A nanobody against TonB from Desulfovibrio

An aspartate stood out on one helix of the site, a negative charge beside methionines and a leucine. Nearby lay strands bearing valines and a glutamine, and a loop with an arginine. This surface belonged to the energy transducer TonB from Desulfovibrio sp., and the binder was a nanobody. All structures and effects on binding were computed, not measured.

Target sequence: MEAPDTTVGGGGLNDVYMGQVMLAVRPNWSFTSATRLNLVCVVRVKVNLQGEVEKVDVTQSSGNAQYDSSAANAIWRTSRAGAFPPPPSEQYTELDLVFTLNELMGR

Starting nanobody: QVQLQESGGGLVQAGGSLRLSCAASGSSISNKDMGWYRQAPGKLRELVAAIDSDGFTNYADSVKGRFTISRDNAKNTVYLQMNSLKAEDTAVYYCNALVERLYYPVLYWGQGTQVTVSS

Here is the predicted structure of the unmutated complex.
Amino acid sequence: MEAPDTTVGGGGLNDVYMGQVMLAVRPNWSFTSATRLNLVCVVRVKVNLQGEVEKVDVTQSSGNAQYDSSAANAIWRTSRAGAFPPPPSEQYTELDLVFTLNELMGR
Amino acid sequence: QVQLQESGGGLVQAGGSLRLSCAASGSSISNKDMGWYRQAPGKLRELVAAIDSDGFTNYADSVKGRFTISRDNAKNTVYLQMNSLKAEDTAVYYCNALVERLYYPVLYWGQGTQVTVSS
Repeated sequence: MEAPDTTVGGGGLNDVYMGQVMLAVRPNWSFTSATRLNLVCVVRVKVNLQGEVEKVDVTQSSGNAQYDSSAANAIWRTSRAGAFPPPPSEQYTELDLVFTLNELMGR
Repeated sequence: QVQLQESGGGLVQAGGSLRLSCAASGSSISNKDMGWYRQAPGKLRELVAAIDSDGFTNYADSVKGRFTISRDNAKNTVYLQMNSLKAEDTAVYYCNALVERLYYPVLYWGQGTQVTVSS
């Protein structure tokens, strides 16, 4: 009955935290491809207020399993390095992060 | 904020054709990458076709040669022409727009349109 969520990747006044998360994850994210395609996946992350990642699920596939896994692995690597930014409040302990190949490649 | 509304779904016999439309409002799509995705019960939402702001297209292997994505920026609308439909094409089809914020991308989705292919 409920309409699906029409926005993924956050937004609003909390752009700073979401940007900090993606900046922290980027150094731990690698995927090599000659493709010109902008592969896109969505990863749901559960993180506690201390910045410890508890759960990572790919919820929307890019159609490329290796790409999807690379995004999930980047989240885990960031957490293990102690680099995942602690959420500013409980509203940010469950995140939908959008991973685009263009963002990774700087294009 | 962009809002997206899909239309054109329905029941069709295998081998048939449908044309889906995705009408955008609230913002122009001319500078946005657009895509069609589908989700069958119990499966993840998967890419069907994408078209960038320059008109470059990409297709899932399972639909290449059968489906064509196009955009009409003047009408603020994206289309998916689906030919030679198969039972495995049965799904809810979603249109999306990729919007770039400062350091992170955001996806905007339509509500979806059901496509059912009968044998």

Numbering ran sequentially along each chain, without an antibody scheme. Initially the binder's CDR3 loop made most of the contacts, reaching both the helix around target Asp15 and the strands. Each round mutated the incumbent, the best design so far.

Round 1 combined L98K and L107F in CDR3. Leu98 had rested on target Thr100, while Leu107 lay against target Val40 and Val98 and made a backbone hydrogen bond to Val8. The predicted verdict on binding was much worse. No reliable pose emerged. A charge or a larger ring may have fitted the strands poorly, but the effects could not be separated.

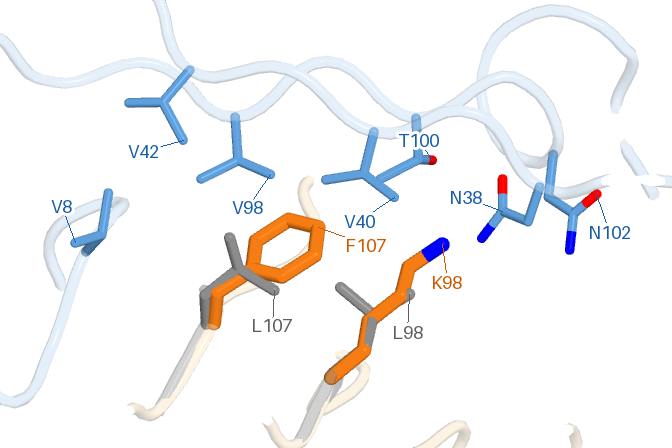
L98K and L107F laid onto the earlier pose near target Val40, Val98 and Thr100, with old side chains gray, new ones orange and target residues blue. Each close-up shows one of several predicted models, with close polar atoms joined by dashes; the text counts only contacts that most of the models share.

Round 2 paired L107F with D33L in CDR1, where Asp33 had grazed target Asn38 and Asn102. With these in place, the target was predicted to be engaged far less well than by the incumbent. The pose was again uncertain, casting suspicion on the shared Phe107 without isolating it.

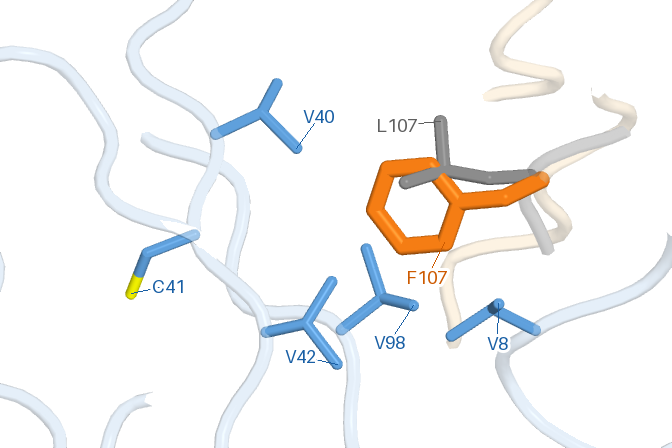
L107F laid onto the earlier pose near target Val40, Val42 and Val98.

Round 3 introduced R101Y and Y103W in CDR3. Arg101 had formed a salt bridge with target Asp15, and Tyr103 had brushed target Gly19, Met22 and Glu103. The modelled grip loosened. The binder shifted, its new rings scarcely reached the target, and its Tyr104 left Asp15. Losing the charge pair may have unmoored the loop.

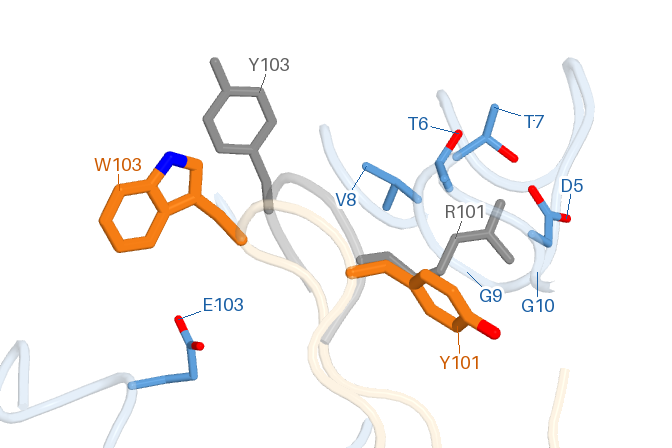
R101Y and Y103W with target Asp5 through Gly10 and Glu103.

Round 4 tried Y104R and L107W. Tyr104 had hydrogen-bonded to target Asp15 and leaned on Gly9, Met18 and Met22, while Leu107 lay on the target's valines. The pair was predicted to be highly detrimental. No dependable pose remained. Arginine could in principle pair with Asp15, but any such benefit was not evident alongside the bulky tryptophan.

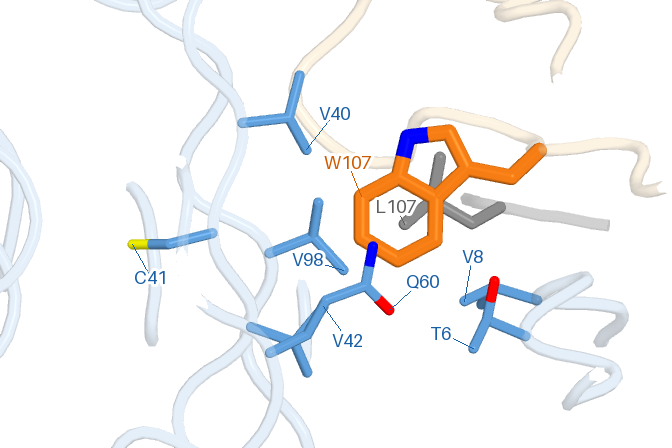
L107W near target Val40, Val42, Gln60 and Val98.

Round 5 changed the same helix and strand contacts with Y104H and L107Q. Predicted binding improved, and the variant became the incumbent. In a shifted pose, His104 kept a hydrogen bond to target Asp15 and touched Met18, while Gln107 hydrogen-bonded to target Gln60 and rested on Val98. Both probably suited sites where polar groups border nonpolar ones, though neither could be credited alone.

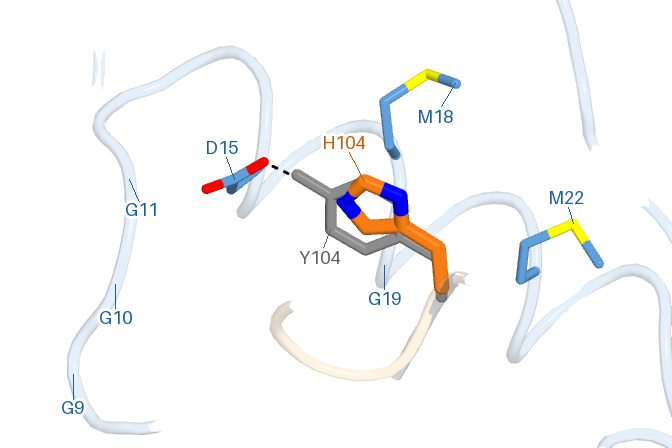
Y104H with target Asp15, Met18, Gly19 and Met22.

Round 6 tested L98F, enlarging the residue on target Thr100. With Phe98 in place, modelled engagement fell far below the incumbent's. The ring reached target Val40 as well, but the binder moved, breaking the bonds from its Arg101 to Asp15 and its Asp33 to Asn38. The extra bulk apparently displaced useful contacts.

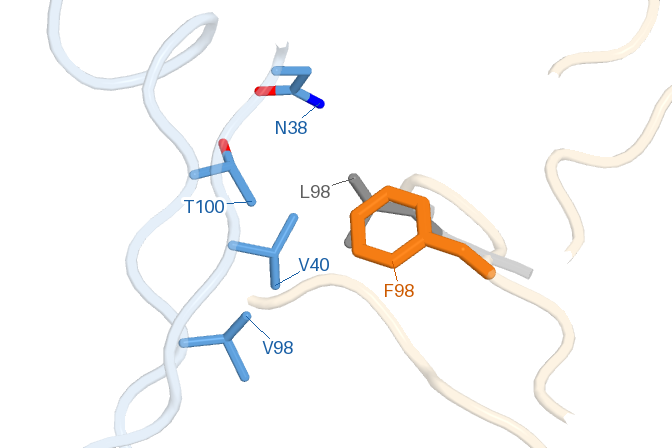
L98F with target Asn38, Val40, Val98 and Thr100.

Round 7 made D52N in CDR2, where Asp52 formed a salt bridge with target Arg36. The predicted grip loosened sharply. The pose shifted and Asn52 found no lasting partner. Since the two side chains are nearly the same shape, the charge was probably what mattered.

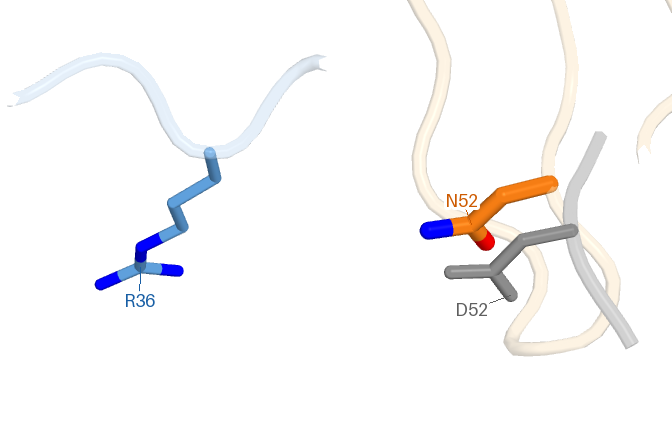
D52N with target Arg36.

Round 8 brought together K32L, F56R, H104Y and Q107T. Lys32 in CDR1 had no steady partner, Phe56 in CDR2 lay on target Arg36, His104 bonded to target Asp15, and Gln107 to target Gln60. The set was predicted to be strongly detrimental, and no trustworthy pose resulted. Repulsion between binder Arg56 and target Arg36 was one possible cause among several.

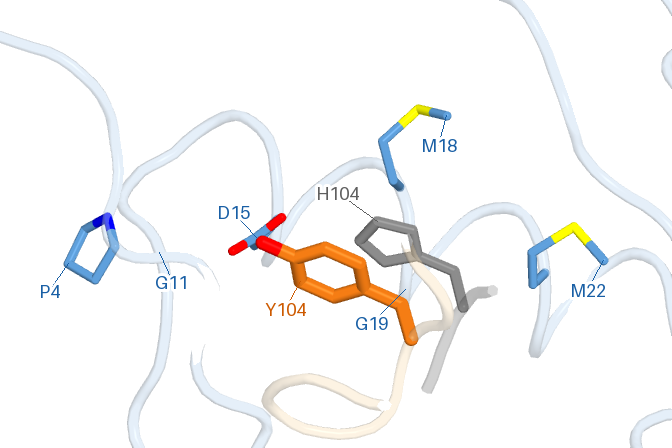
H104Y laid onto the earlier pose near target Asp15, Met18 and Met22.

Round 9 combined L98E and Y103K, replacing the leucine on target Thr100 and a tyrosine that skimmed target Gly19, Met22 and Glu103. The computed verdict was much worse binding. The complex could not be placed with confidence. Burying glutamate against the largely nonpolar strands may have been costly, although the lysine could have contributed.

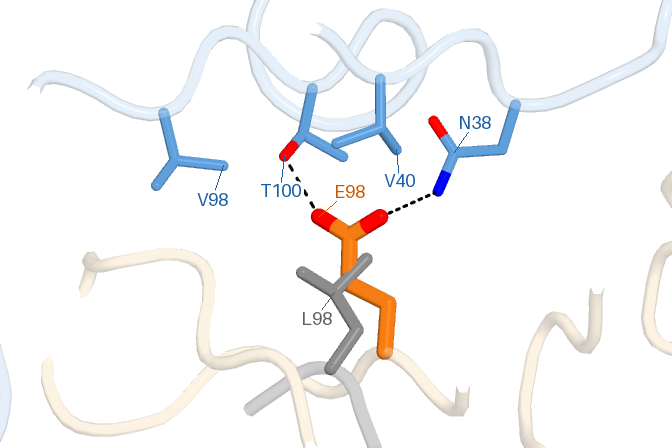
L98E with target Val40, Val98 and Thr100.

Round 10 tested D33T, at an aspartate now hydrogen-bonded to target Asn38. With Thr33 in place, the target was predicted to be engaged far more weakly. The pose was unresolved. Threonine perhaps lost that bond while offering too little packing in exchange.

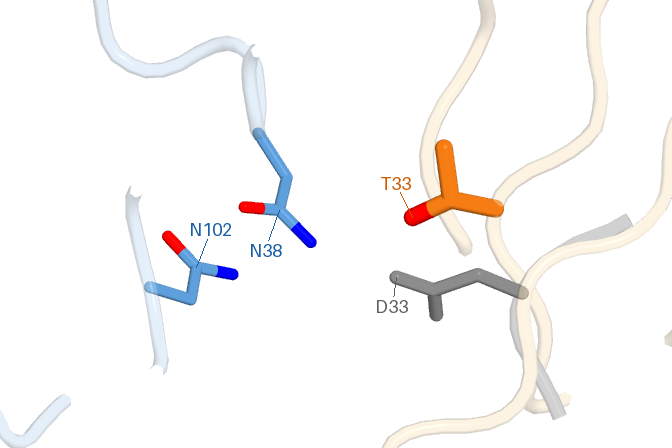
D33T with target Asn38 and Asn102.

Round 11 made P105A in CDR3, where proline lay on target Val98, Thr100 and Glu103. The modelled grip tightened, and the variant became the incumbent. Ala105 retained only Val98, but binder Tyr103 settled onto target Gly19 and Leu23, and framework Tyr37 onto target Gln60. Removing the rigid ring plausibly let the loop seat better against the helix.

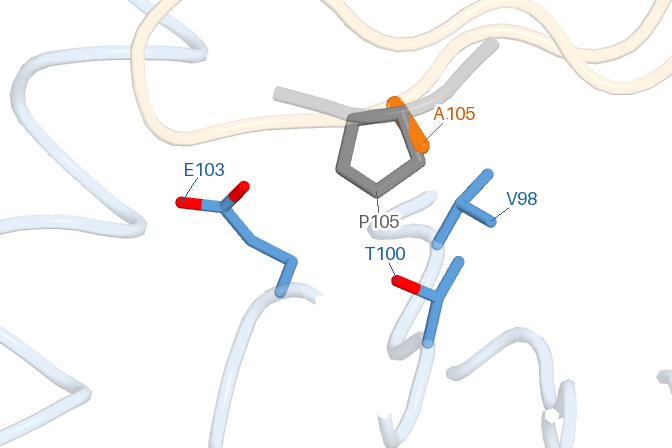
P105A with target Val98, Thr100 and Glu103.

Round 12 introduced D33R and H104W. Asp33 had bonded to target Asn38, and His104 had bonded to target Asp15 while nestling against Met18, Gly19 and Met22. The pair was predicted to be very harmful to binding. Arg33 reached the target's Asn38 backbone and Val40, but Trp104 only grazed target Glu103, and binder Arg101 lost its salt bridge. Tryptophan seemed too large for the histidine's niche.

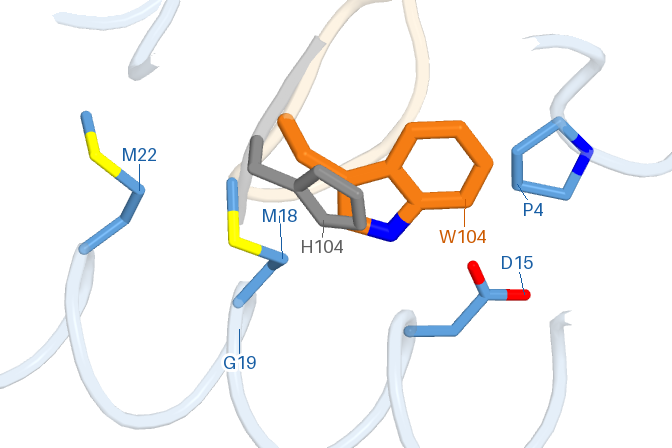
H104W with target Asp15, Met18, Gly19 and Met22.

Round 13 tried H104S and Y108S in CDR3, replacing that histidine and a tyrosine that bonded to target Asp5 and touched Thr7. Binding, as computed, worsened greatly. Neither serine held a contact, presumably being too short, and new hydrogen bonds from binder Glu100 to target Asn38 and Thr100 did not compensate.

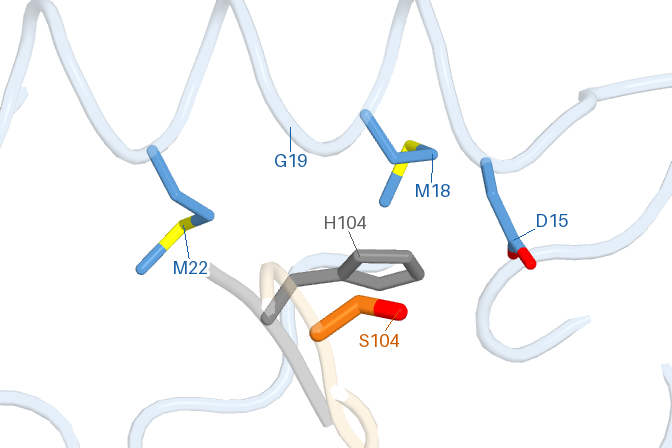
H104S with target Asp15, Met18, Gly19 and Met22.

Round 14 paired Y103M with V106T in CDR3. Tyr103 had lain on target Gly19 and Leu23, while Val106 had no steady partner. With these in place, predicted engagement was far poorer than the incumbent's. Met103 spread over target Met22, Leu23 and Arg26, Thr106 stayed unengaged, and binder His104 lost target Gly19. These contacts did not readily explain so large a loss.

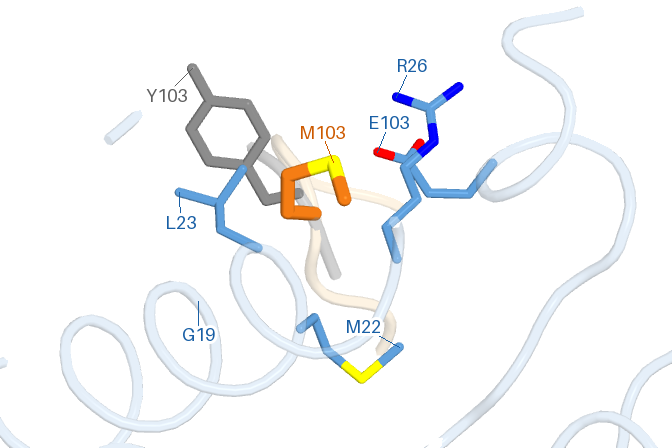
Y103M with target Met22, Leu23, Arg26 and Glu103.

Round 15 tested L102R at a CDR3 leucine in faint contact with target Gly19. The predicted grip loosened. Arg102 found no partner and the pose shifted, suggesting an indirect effect on the loop.

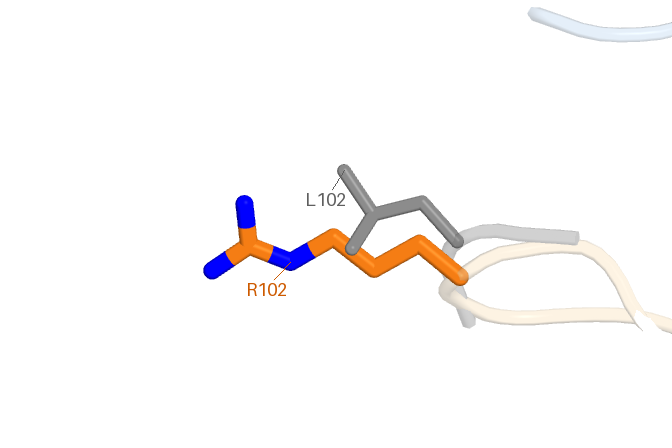
L102R, with no target residue close enough to be drawn.

Round 16 replaced two rings through F56L and Y103N. Phe56 had rested on target Arg36, and Tyr103 on target Gly19 and Leu23. The pair was predicted to benefit binding and was carried forward. Leu56 touched target Leu37 as well as Arg36, and Asn103 kept both helix contacts. Smaller side chains may have fitted more closely, though the share of each was unknown.

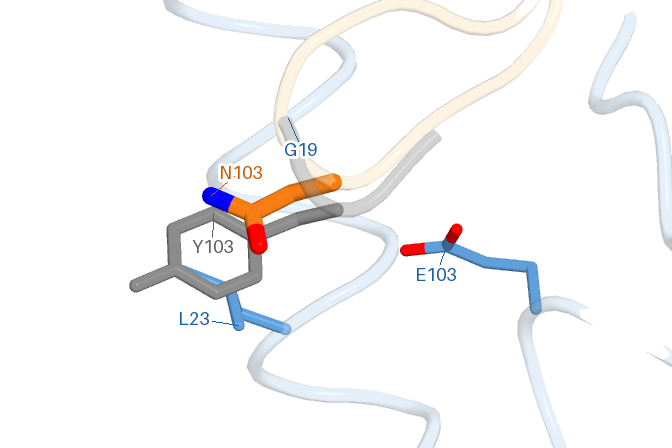
Y103N with target Gly19, Leu23 and Glu103.

Round 17 combined S27D and D33F in CDR1 with L56I and T57M in CDR2. Ser27 had no steady partner, Asp33 bonded to target Asn38, Leu56 lay on target Arg36 and Leu37, and Thr57 brushed that leucine. The predicted verdict was improved binding, and all four were retained. In a shifted pose, Phe33 covered target Val40, binder Leu98 moved onto target Val40 and Val98, and binder Asp52 lay against target Asn38. Asp27 remained free, while Ile56 and Met57 made only glancing contact. Nonpolar packing around Val40 may have outweighed the lost hydrogen bond, but no mutation was isolated.

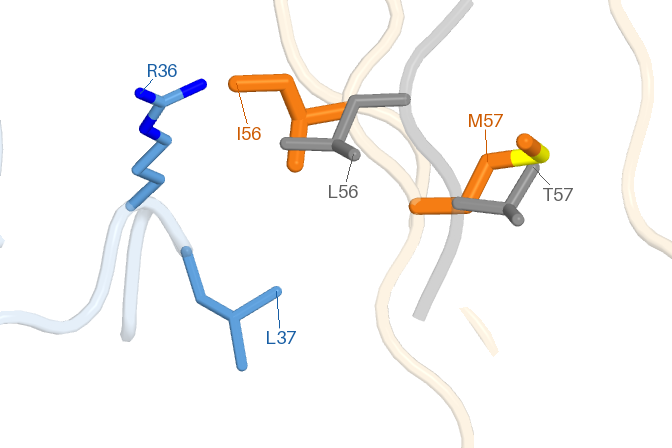
L56I and T57M with target Arg36 and Leu37.

Round 18 restored two starting residues through H104Y and Q107L, replacing the hydrogen-bond partners of target Asp15 and Gln60. With these in place, the target was predicted to be engaged less well. Tyr104 still bonded to Asp15, but Leu107 touched target Val98 with no bond to Gln60, and the pose shift drew binder Leu98 off the valines. As in round 5, histidine with glutamine appeared the better match.

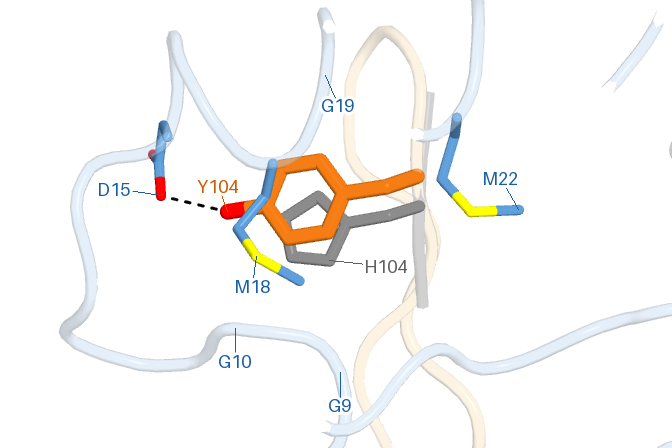
H104Y with target Asp15, Met18, Gly19 and Met22.

Round 19 tried D52T and L98Y, where Asp52 lay against target Asn38 and Leu98 against target Val40 and Val98. The modelled grip loosened drastically, leaving no credible pose. Either mutation could have been responsible, since removing the charge at binder position 52 and adding a ring at 98 had each been costly alone.

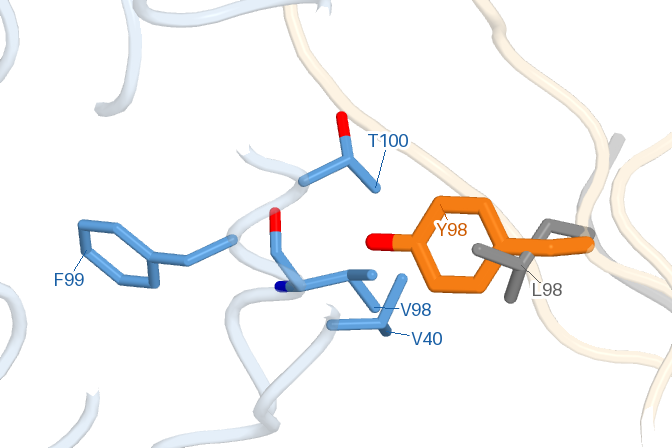
L98Y laid onto the earlier pose near target Val40, Val98 and Thr100.

The best design was that of round 17, carrying S27D, D33F, F56I, T57M, Y103N, Y104H, P105A and L107Q. It was predicted to bind far better than the start, with a confidently modelled interface.

Final nanobody: QVQLQESGGGLVQAGGSLRLSCAASGDSISNKFMGWYRQAPGKLRELVAAIDSDGIMNYADSVKGRFTISRDNAKNTVYLQMNSLKAEDTAVYYCNALVERLNHAVQYWGQGTQVTVSS

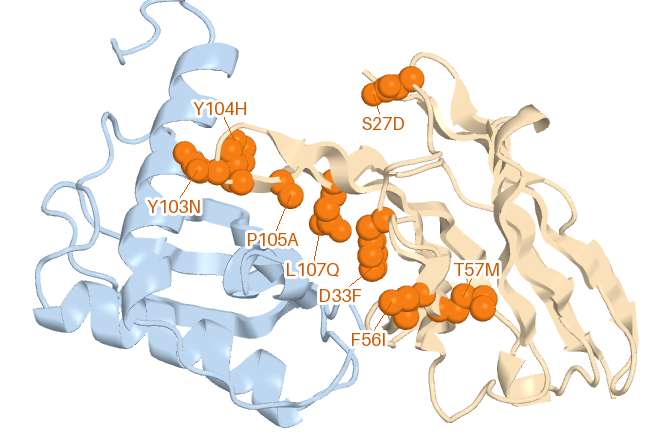
The final complex, with the target pale blue, the binder pale orange and side chains that differ from the start as orange spheres.

On the target's helix, the predictions favored meeting Asp15 with both a positive charge and a compact hydrogen-bonding ring, supplied by binder Arg101 and His104, with a small Asn103 over target Gly19 and Leu23. On the strands, they favored nonpolar cover for target Val40 and Val98 from binder Phe33, Leu98 and Ala105, and an amide at binder position 107 to pair with target Gln60. At the target's loop, they favored keeping binder Asp52 near Asn38, and binder Asn58 remained against Leu37.

Variants fared worse in the predictions when they put a ring or a charge at binder position 98, a large ring at 107, arginine, tryptophan or serine at 104, or arginine at 102, or when they removed the charge at 52 or 101. Many of these mutations came in combinations, so the firmest single lessons were to keep Leu98, Asp52 and Leu102, and to prefer alanine to proline at 105.